Q: The target is the bacterial sulfur carrier protein ThiS / thiazole synthase, possibly just one domain: MSETETHSIAVNGEHRRVAAGTTIALLVQELGLDPARVAVERNLAVVPRSTLAQVQVEDGDDYEIVHFVGGG

The starting binder is a nanobody: QVQLVESGGGLVQPGGSLRLSCAASGRDFSKAVMNWVRQPPGKGLEWVSGIFAKGIHSVYADSVEGRFTIIRDNDKKMVYLQMTSLKTEDTAVYYCAKDRVGGGGYTGDYWSEGQGTQVTVSS

Predicted structure:
Amino acid sequence: MSETETHSIAVNGEHRRVAAGTTIALLVQELGLDPARVAVERNLAVVPRSTLAQVQVEDGDDYEIVHFVGGG
Amino acid sequence: QVQLVESGGGLVQPGGSLRLSCAASGRDFSKAVMNWVRQPPGKGLEWVSGIFAKGIHSVYADSVEGRFTIIRDNDKKMVYLQMTSLKTEDTAVYYCAKDRVGGGGYTGDYWSEGQGTQVTVSS
């Protein structure tokens, strides 16, 4: 287990650890959400939804996620 | 535990304006993503708008973009929804909600236990 790198991050004010190499899209899926139905702010900057699968989580990141309920 | 109290609803004509208020209590307000959601008569909940914790960025459902503005005041623990150009389809009970996303995923629960505030747009 010591050879599995993890990152320490915050999501909506809640501390969380994720595996190194985790993309933002995978983080969203691990939270039980659909990456197509969220808006993400990372370190006070909006992450375009089209890039969530390509941007990797980094240690110390601060995420805020809005989840769209219902048909919208 | 966060408490949320919505107010400011009422009866307006189409094209009218209203401003909804949400008073929050609890220590974690300034770190929380805040939302307005609504429940039209006989339908399920529908997300309206969200605002990130620092208030720098806001997001809107397509149906309200350009007509509604979400604002927060972290010092006063308030969230507002400024509604303009109201339409009959905006009729709903409006709820202020903290979006709980984290270890267990999204639950959909509000502290509300809040009662919401009724907006009626009548032609």
């Amino acid at each position: 287990m010591s050879e599995t790198e993890t990152h320490s991050i915050a999501v909506n004010g809640e501390h969380r650890r994720v595996a190194a190499g985790t993309t933002i899209a995978l983080l969203v899926q691990e939270l039980g959400l659909d990456p197509a139905r969220v808006a993400v702010e990372r370190n006070l900057a909006v992450v375009p939804r089209s890039t969530l699968a390509q941007v990797q989580v980094e240690d110390g990141d601060d995420y805020e996620i809005v989840h769209f309920v219902g048909g919208g | 535990q966060v408490q949320l109290v919505e107010s400011g609803g009422g009866l307006v004509q189409p094209g009218g304006s209203l401003r909804l208020s949400c008073a929050a209590s609890g220590r974690d307000f300034s770190k929380a993503v805040m939302n307005w959601v609504r429940q039209p008569p006989g339908k399920g909940l529908e997300w309206v708008s969200g605002i990130f914790a620092k208030g720098i960025h806001s997001v809107y459902a397509d149906s309200v973009e350009g007509r509604f503005t979400i604002i927060r005041d972290n010092d006063k623990k308030m969230v507002y929804l400024q509604m303009t150009s109201l339409k009959t389809e905006d009729t709903a009970v409006y709820y202020c909600a903290k979006d709980r996303v984290g270890g267990g995923g999204y639950t959909g629960d509000y502290w509300s236990e809040g009662q919401g505030t009724q907006v009626t747009v009548s032609s």

Where do they meet?

A: Mainly along target strands carrying Ala39 to Glu41 and Glu64 to His67, and nearby loops. Numbering is sequential along each chain, without an antibody scheme. All structures and outcomes here are computed, and none is confirmed by experiment.

Q: The first trial swaps binder Asn35 to Trp, Phe52 to Arg and His57 to Ser. Asn35 grazes target Val66, Phe52 lies across both strands, and His57 hydrogen-bonds to target Glu41. Would this favor binding?

A: No, it is predicted to disfavor binding heavily. No reliable pose emerges. Losing the central aromatic ring may matter, but the swaps can't be separated.

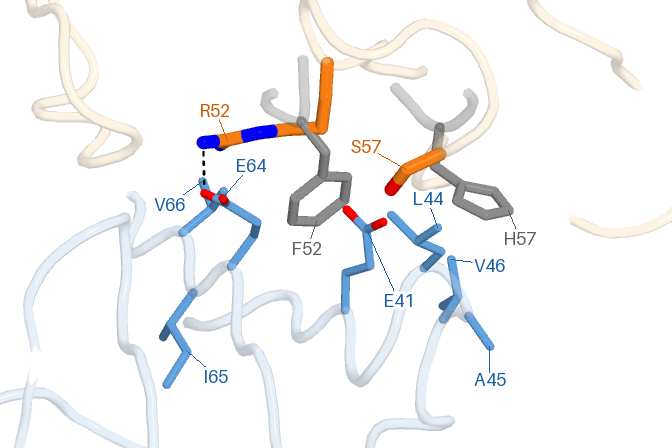
Phe52 to Arg and His57 to Ser near target Glu41 and Val66, with old side chains gray, new ones orange and target residues blue. Here and below, any dashes link polar atoms that lie close in one sampled model; the description keeps to bonds found in a majority of the models.

Q: Take Val33 to Leu, Phe52 to Arg and Gly103 to Asn. Val33 and Phe52 both rest against target Glu64 and Val66; Gly103 brushes target Arg16. Does the hold strengthen?

A: No, predicted binding gets far weaker, again without a dependable pose. Arg52 is common to both setbacks, which makes it a suspect.

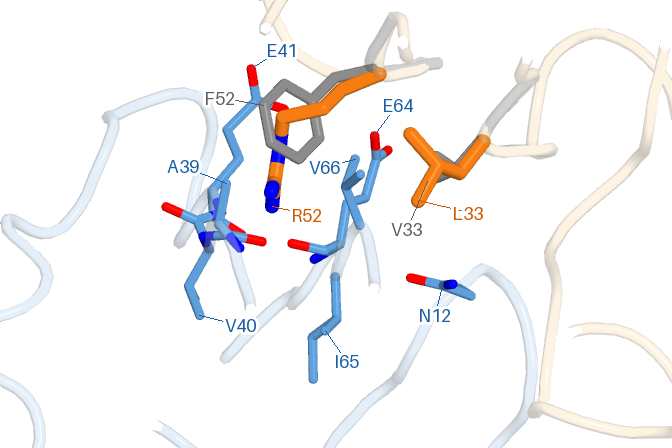
Phe52 to Arg and Val33 to Leu, overlaid on the earlier pose, near target Glu64 and Val66.

Q: With Val33 to Tyr at that same patch, and Val101 to Phe where the binder touches target Leu31, is affinity gained or lost?

A: Much of the predicted affinity is lost, and the binder's placement is uncertain. Either ring may be too bulky.

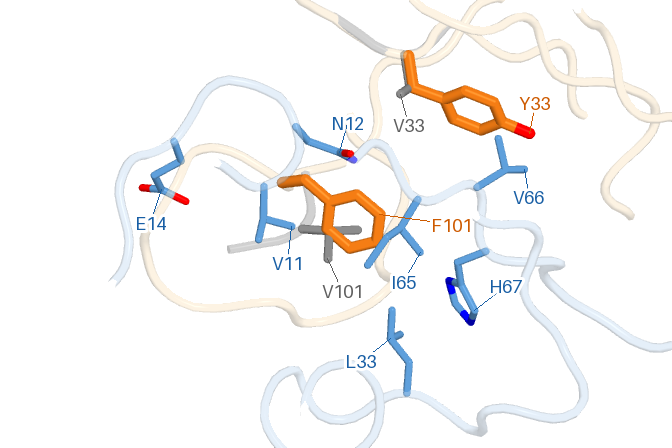
Val101 to Phe and Val33 to Tyr, overlaid on the earlier pose, near target Asn12, Leu33 and Val66.

Q: Binder Arg100 forms a salt bridge with target Glu14. Would Arg100 to Asn boost affinity?

A: Yes, computed affinity goes up, and the swap is kept. Asn100 has no lasting contact, but the backbones of binder Val101 and Gly103 gain hydrogen bonds to target Asn12 and Arg16. Releasing the bridge may let the loop settle better.

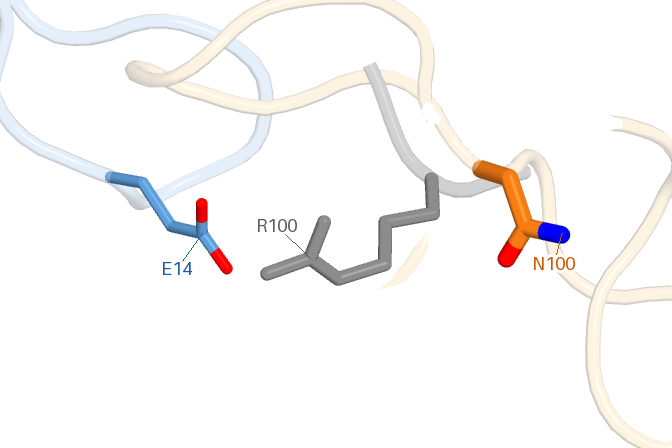
Arg100 to Asn beside target Glu14.

Q: Binder Asn35 skims target Val66, Ile56 leans on target Leu44, and Val59 on target Ala39 and Val66. Do Asn35 to Met, Ile56 to Tyr and Val59 to Phe compromise binding?

A: Yes, severely in the prediction, leaving no credible pose. Added bulk may crowd the strands, though no single swap can be blamed.

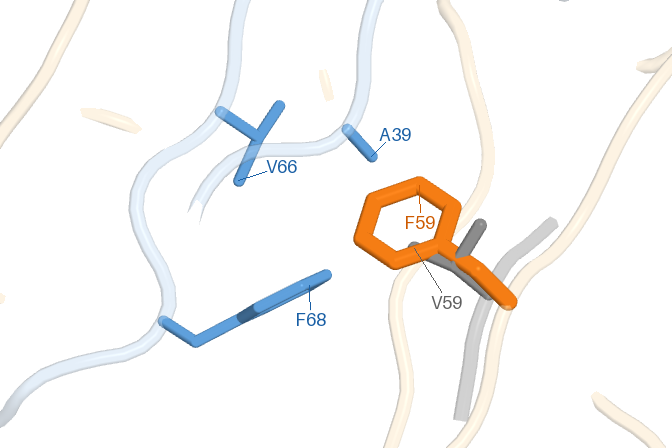
Val59 to Phe near target Ala39, Val66 and Phe68.

Q: Binder Tyr110 hydrogen-bonds to the backbone of target His67 and touches target Val69. True or false: Tyr110 to Phe would favor binding.

A: False; modelled binding is far worse. The ring still meets target Val69, but the hydrogen bond goes with the hydroxyl, and loop bonds to target Arg16 and Leu31 also disappear. The hydroxyl probably helps anchor the loop.

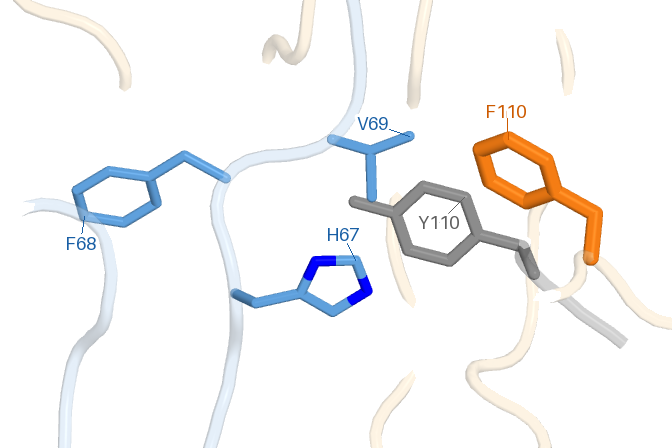
Tyr110 to Phe near target His67 and Val69.

Q: Binder Gly105 only brushes target Arg16 and Leu31. Does Gly105 to Asp strengthen the hold?

A: No, expected binding gets weaker. Asp105 finds no stable partner, and binder Gly103 and Tyr106 lose backbone bonds to target Glu14, Arg16 and Leu31. This loop arrangement may depend on glycine's flexibility.

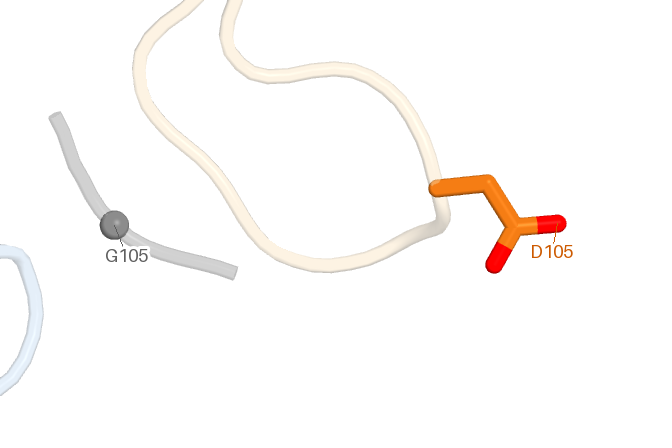
Gly105 to Asp, with the old binder overlaid on the new pose and no target residue close enough to draw.

Q: At the same lightly touching position, does Gly105 to Phe gain or lose affinity?

A: It loses a great deal, as modelled. The ring makes no lasting contact. Despite new packing on target His67 and Leu31, binder Val101 and Gly103 lose their backbone bonds, again suggesting a disturbed loop.

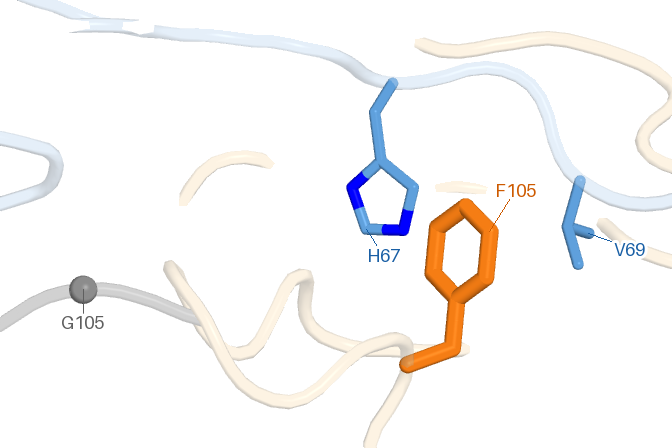
Gly105 to Phe near target His67 and Val69, with the old binder overlaid on the new pose.

Q: Consider Ala53 to Ser, Gly105 to Asp and Tyr106 to Gly. Ala53's backbone bonds to target Glu64, Gly105 grazes the target, and Tyr106 bonds to target Leu31 while touching target Leu33 and His67. Would affinity rise?

A: Yes, predicted affinity rises, and all three carry forward. Ser53 adds a side-chain hydrogen bond to target Glu64. Asp105 and Gly106 make no persistent contact, and the loop trades several backbone bonds for Val101 packing against target Asn12 and Ile65. The serine may help, or Gly106 may accommodate the previously harmful Asp105; neither is isolated.

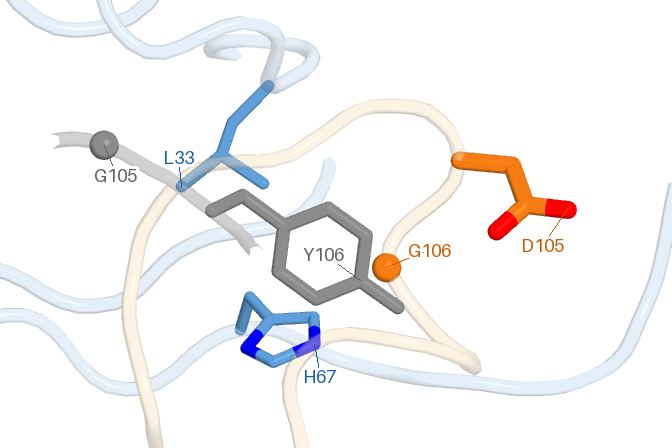
Tyr106 to Gly and Gly105 to Asp near target Leu33 and His67, with the old binder overlaid on the new pose.

Q: Binder Phe52 still spans both strands, while Asn35 and Gly102 just reach target Val66 and Leu31. Do Asn35 to Met, Phe52 to Arg and Gly102 to Ile compromise the best design so far?

A: Yes, computed binding falls sharply, with no trustworthy pose. Arginine plausibly can't replace the ring's broad packing, although it has never been swapped in alone.

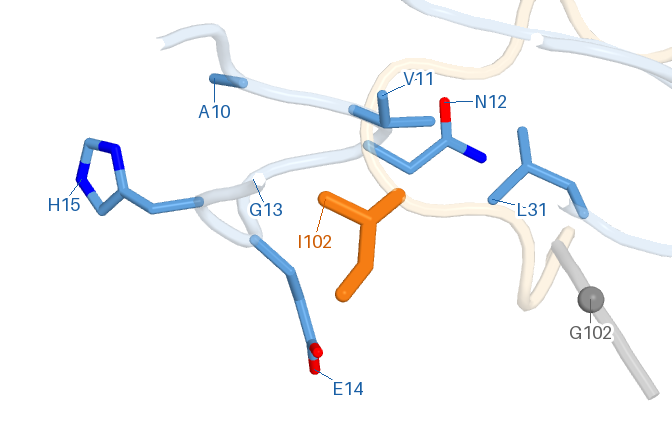
Gly102 to Ile, overlaid on the earlier pose, near target Asn12, Glu14 and Leu31.

Q: Binder Gly104 has no regular target contact. True or false: Gly104 to Ser would favor binding.

A: False; predicted binding is about the same, and the swap isn't kept. Serine finds no partner either, which probably explains it.

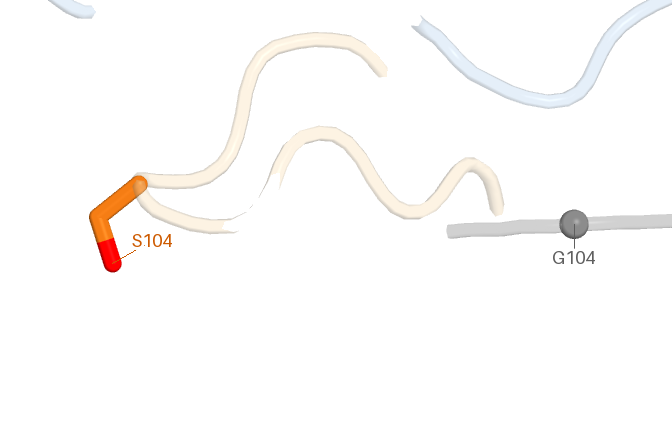
Gly104 to Ser, with the old binder overlaid on the new pose and no target residue close enough to draw.

Q: Now pair Gly104 to Ser with Asp109 to Gly, where the aspartate skims target His67. Does that strengthen the hold?

A: Yes, modelled binding strengthens, and both are kept. Ser104 grazes target Glu14, Gly109 still skims target His67, and binder Tyr110 loses a bond to target Val69's backbone. Since Ser104 alone is neutral, Gly109 or the pairing seems responsible, but the contacts don't explain why.

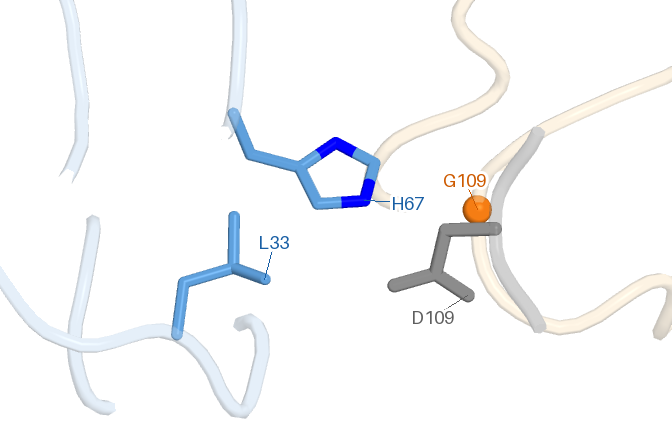
Asp109 to Gly near target Leu33 and His67.

Q: Binder Val33 now sits against target Asn12 and Glu64. Does Val33 to Ala gain or lose affinity?

A: It loses heavily in the prediction. Alanine hardly reaches target Glu64 and Val66, and binder Phe52 and Val59 lose contact with target Ile65 and Val66, respectively. Valine apparently fills a space that supports its neighbors' packing.

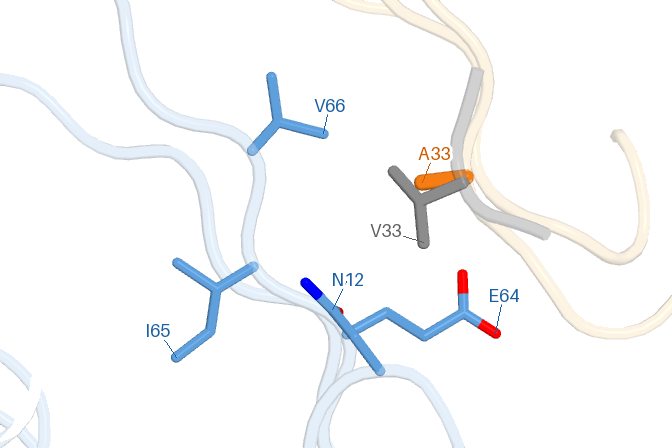
Val33 to Ala near target Asn12, Glu64 and Val66.

Q: Binder Lys31 brushes target Glu64, Val33 fills that space, and Tyr110 holds target His67 and Val69. Would Lys31 to Asn, Val33 to Tyr and Tyr110 to Glu boost affinity?

A: No, expected affinity drops steeply, and no convincing pose remains. Crowding at binder position 33 and losing the Tyr110 anchor could both contribute.

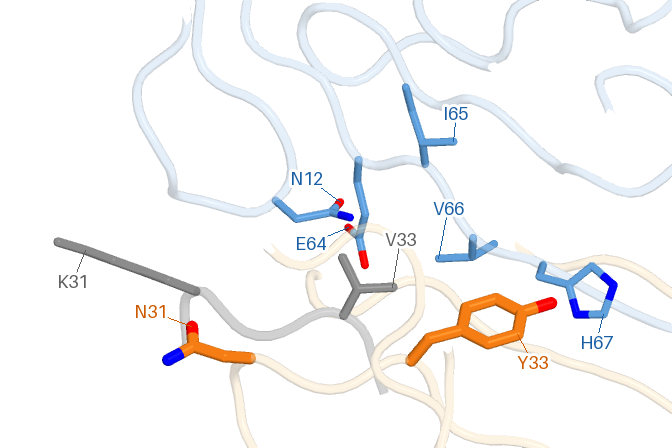
Val33 to Tyr and Lys31 to Asn near target Asn12 and Glu64.

Q: Binder Gly109 grazes target His67, whose backbone bonds to binder Tyr110. Do Gly109 to Thr and Tyr110 to Leu compromise binding?

A: Yes, predicted binding is weaker. Thr109 adds little, and Leu110 keeps the packing but lacks the hydrogen bond. New contacts, including a backbone bond from binder Gly108 to target His67, may partly compensate.

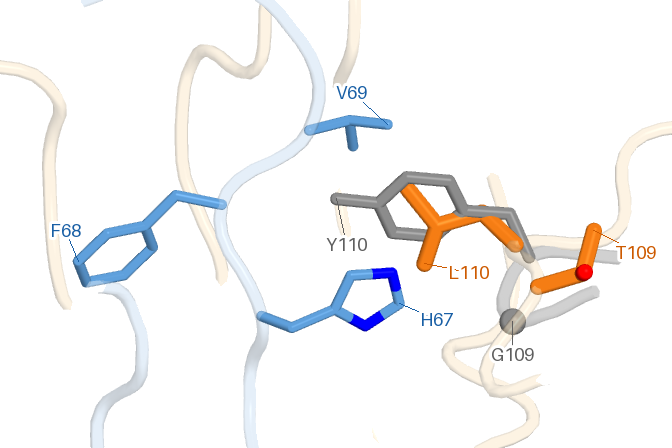
Tyr110 to Leu and Gly109 to Thr near target His67 and Val69.

Q: Binder Asn35 skims target Val66, and Asp99 hydrogen-bonds to target Asn12 and His67. Would Asn35 to Tyr with Asp99 to His favor binding?

A: No, computed binding is far worse. Tyr35 bonds to the backbones of target Ile65 and His67, but His99 keeps only part of aspartate's network, and binder Trp47 loses its packing on target Val66 and its bond to target Val69. The new contacts seem to displace more useful ones.

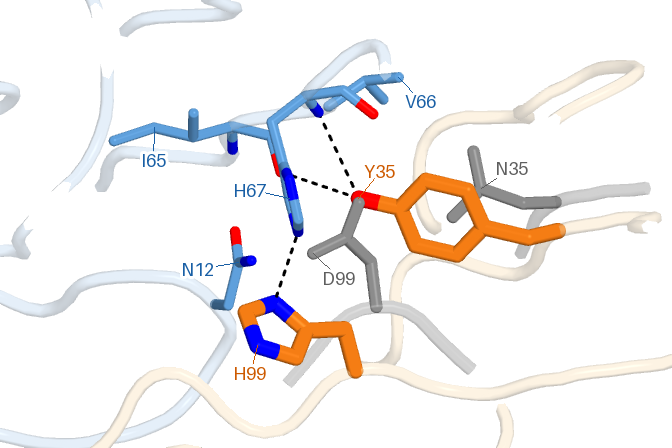
Asp99 to His and Asn35 to Tyr near target Asn12, Ile65 and His67.

Q: Which design comes out best overall?

A: The one with Ala53 to Ser, Arg100 to Asn, Gly104 to Ser, Gly105 to Asp, Tyr106 to Gly and Asp109 to Gly. Its interface is confidently modelled, and its predicted binding is far better than the start's: QVQLVESGGGLVQPGGSLRLSCAASGRDFSKAVMNWVRQPPGKGLEWVSGIFSKGIHSVYADSVEGRFTIIRDNDKKMVYLQMTSLKTEDTAVYYCAKDNVGGSDGTGGYWSEGQGTQVTVSS

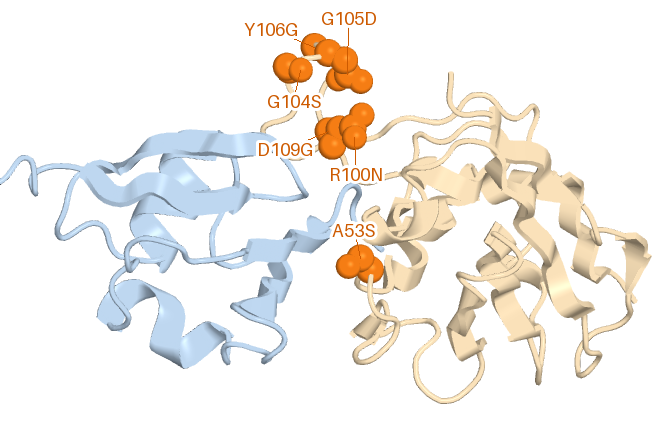
The final complex, with the target pale blue, the binder pale orange and side chains changed from the start as orange spheres.

Q: So what does this target want from a binder?

A: The predictions favor snug packing across the strands: aromatic Phe52, compact Val33 and Val59, and Trp47 against target Val66, Phe68 and Val69. Around these sit hydrogen bonds from binder Ser53 to target Glu64, His57 to target Glu41, and Asp99 and the Tyr110 hydroxyl to target His67. Among these positions, only Val33 and Tyr110 are backed by single swaps.

In the binder's long loop, the predictions favor Asn over Arg at 100, with Val101 against target Leu33 and His67, and seemingly glycine at 109 and at either 105 or 106. They argue against shrinking Val33 or removing the Tyr110 hydroxyl and, from combined swaps only, against arginine at 52 or extra bulk at 33, 35 and 59.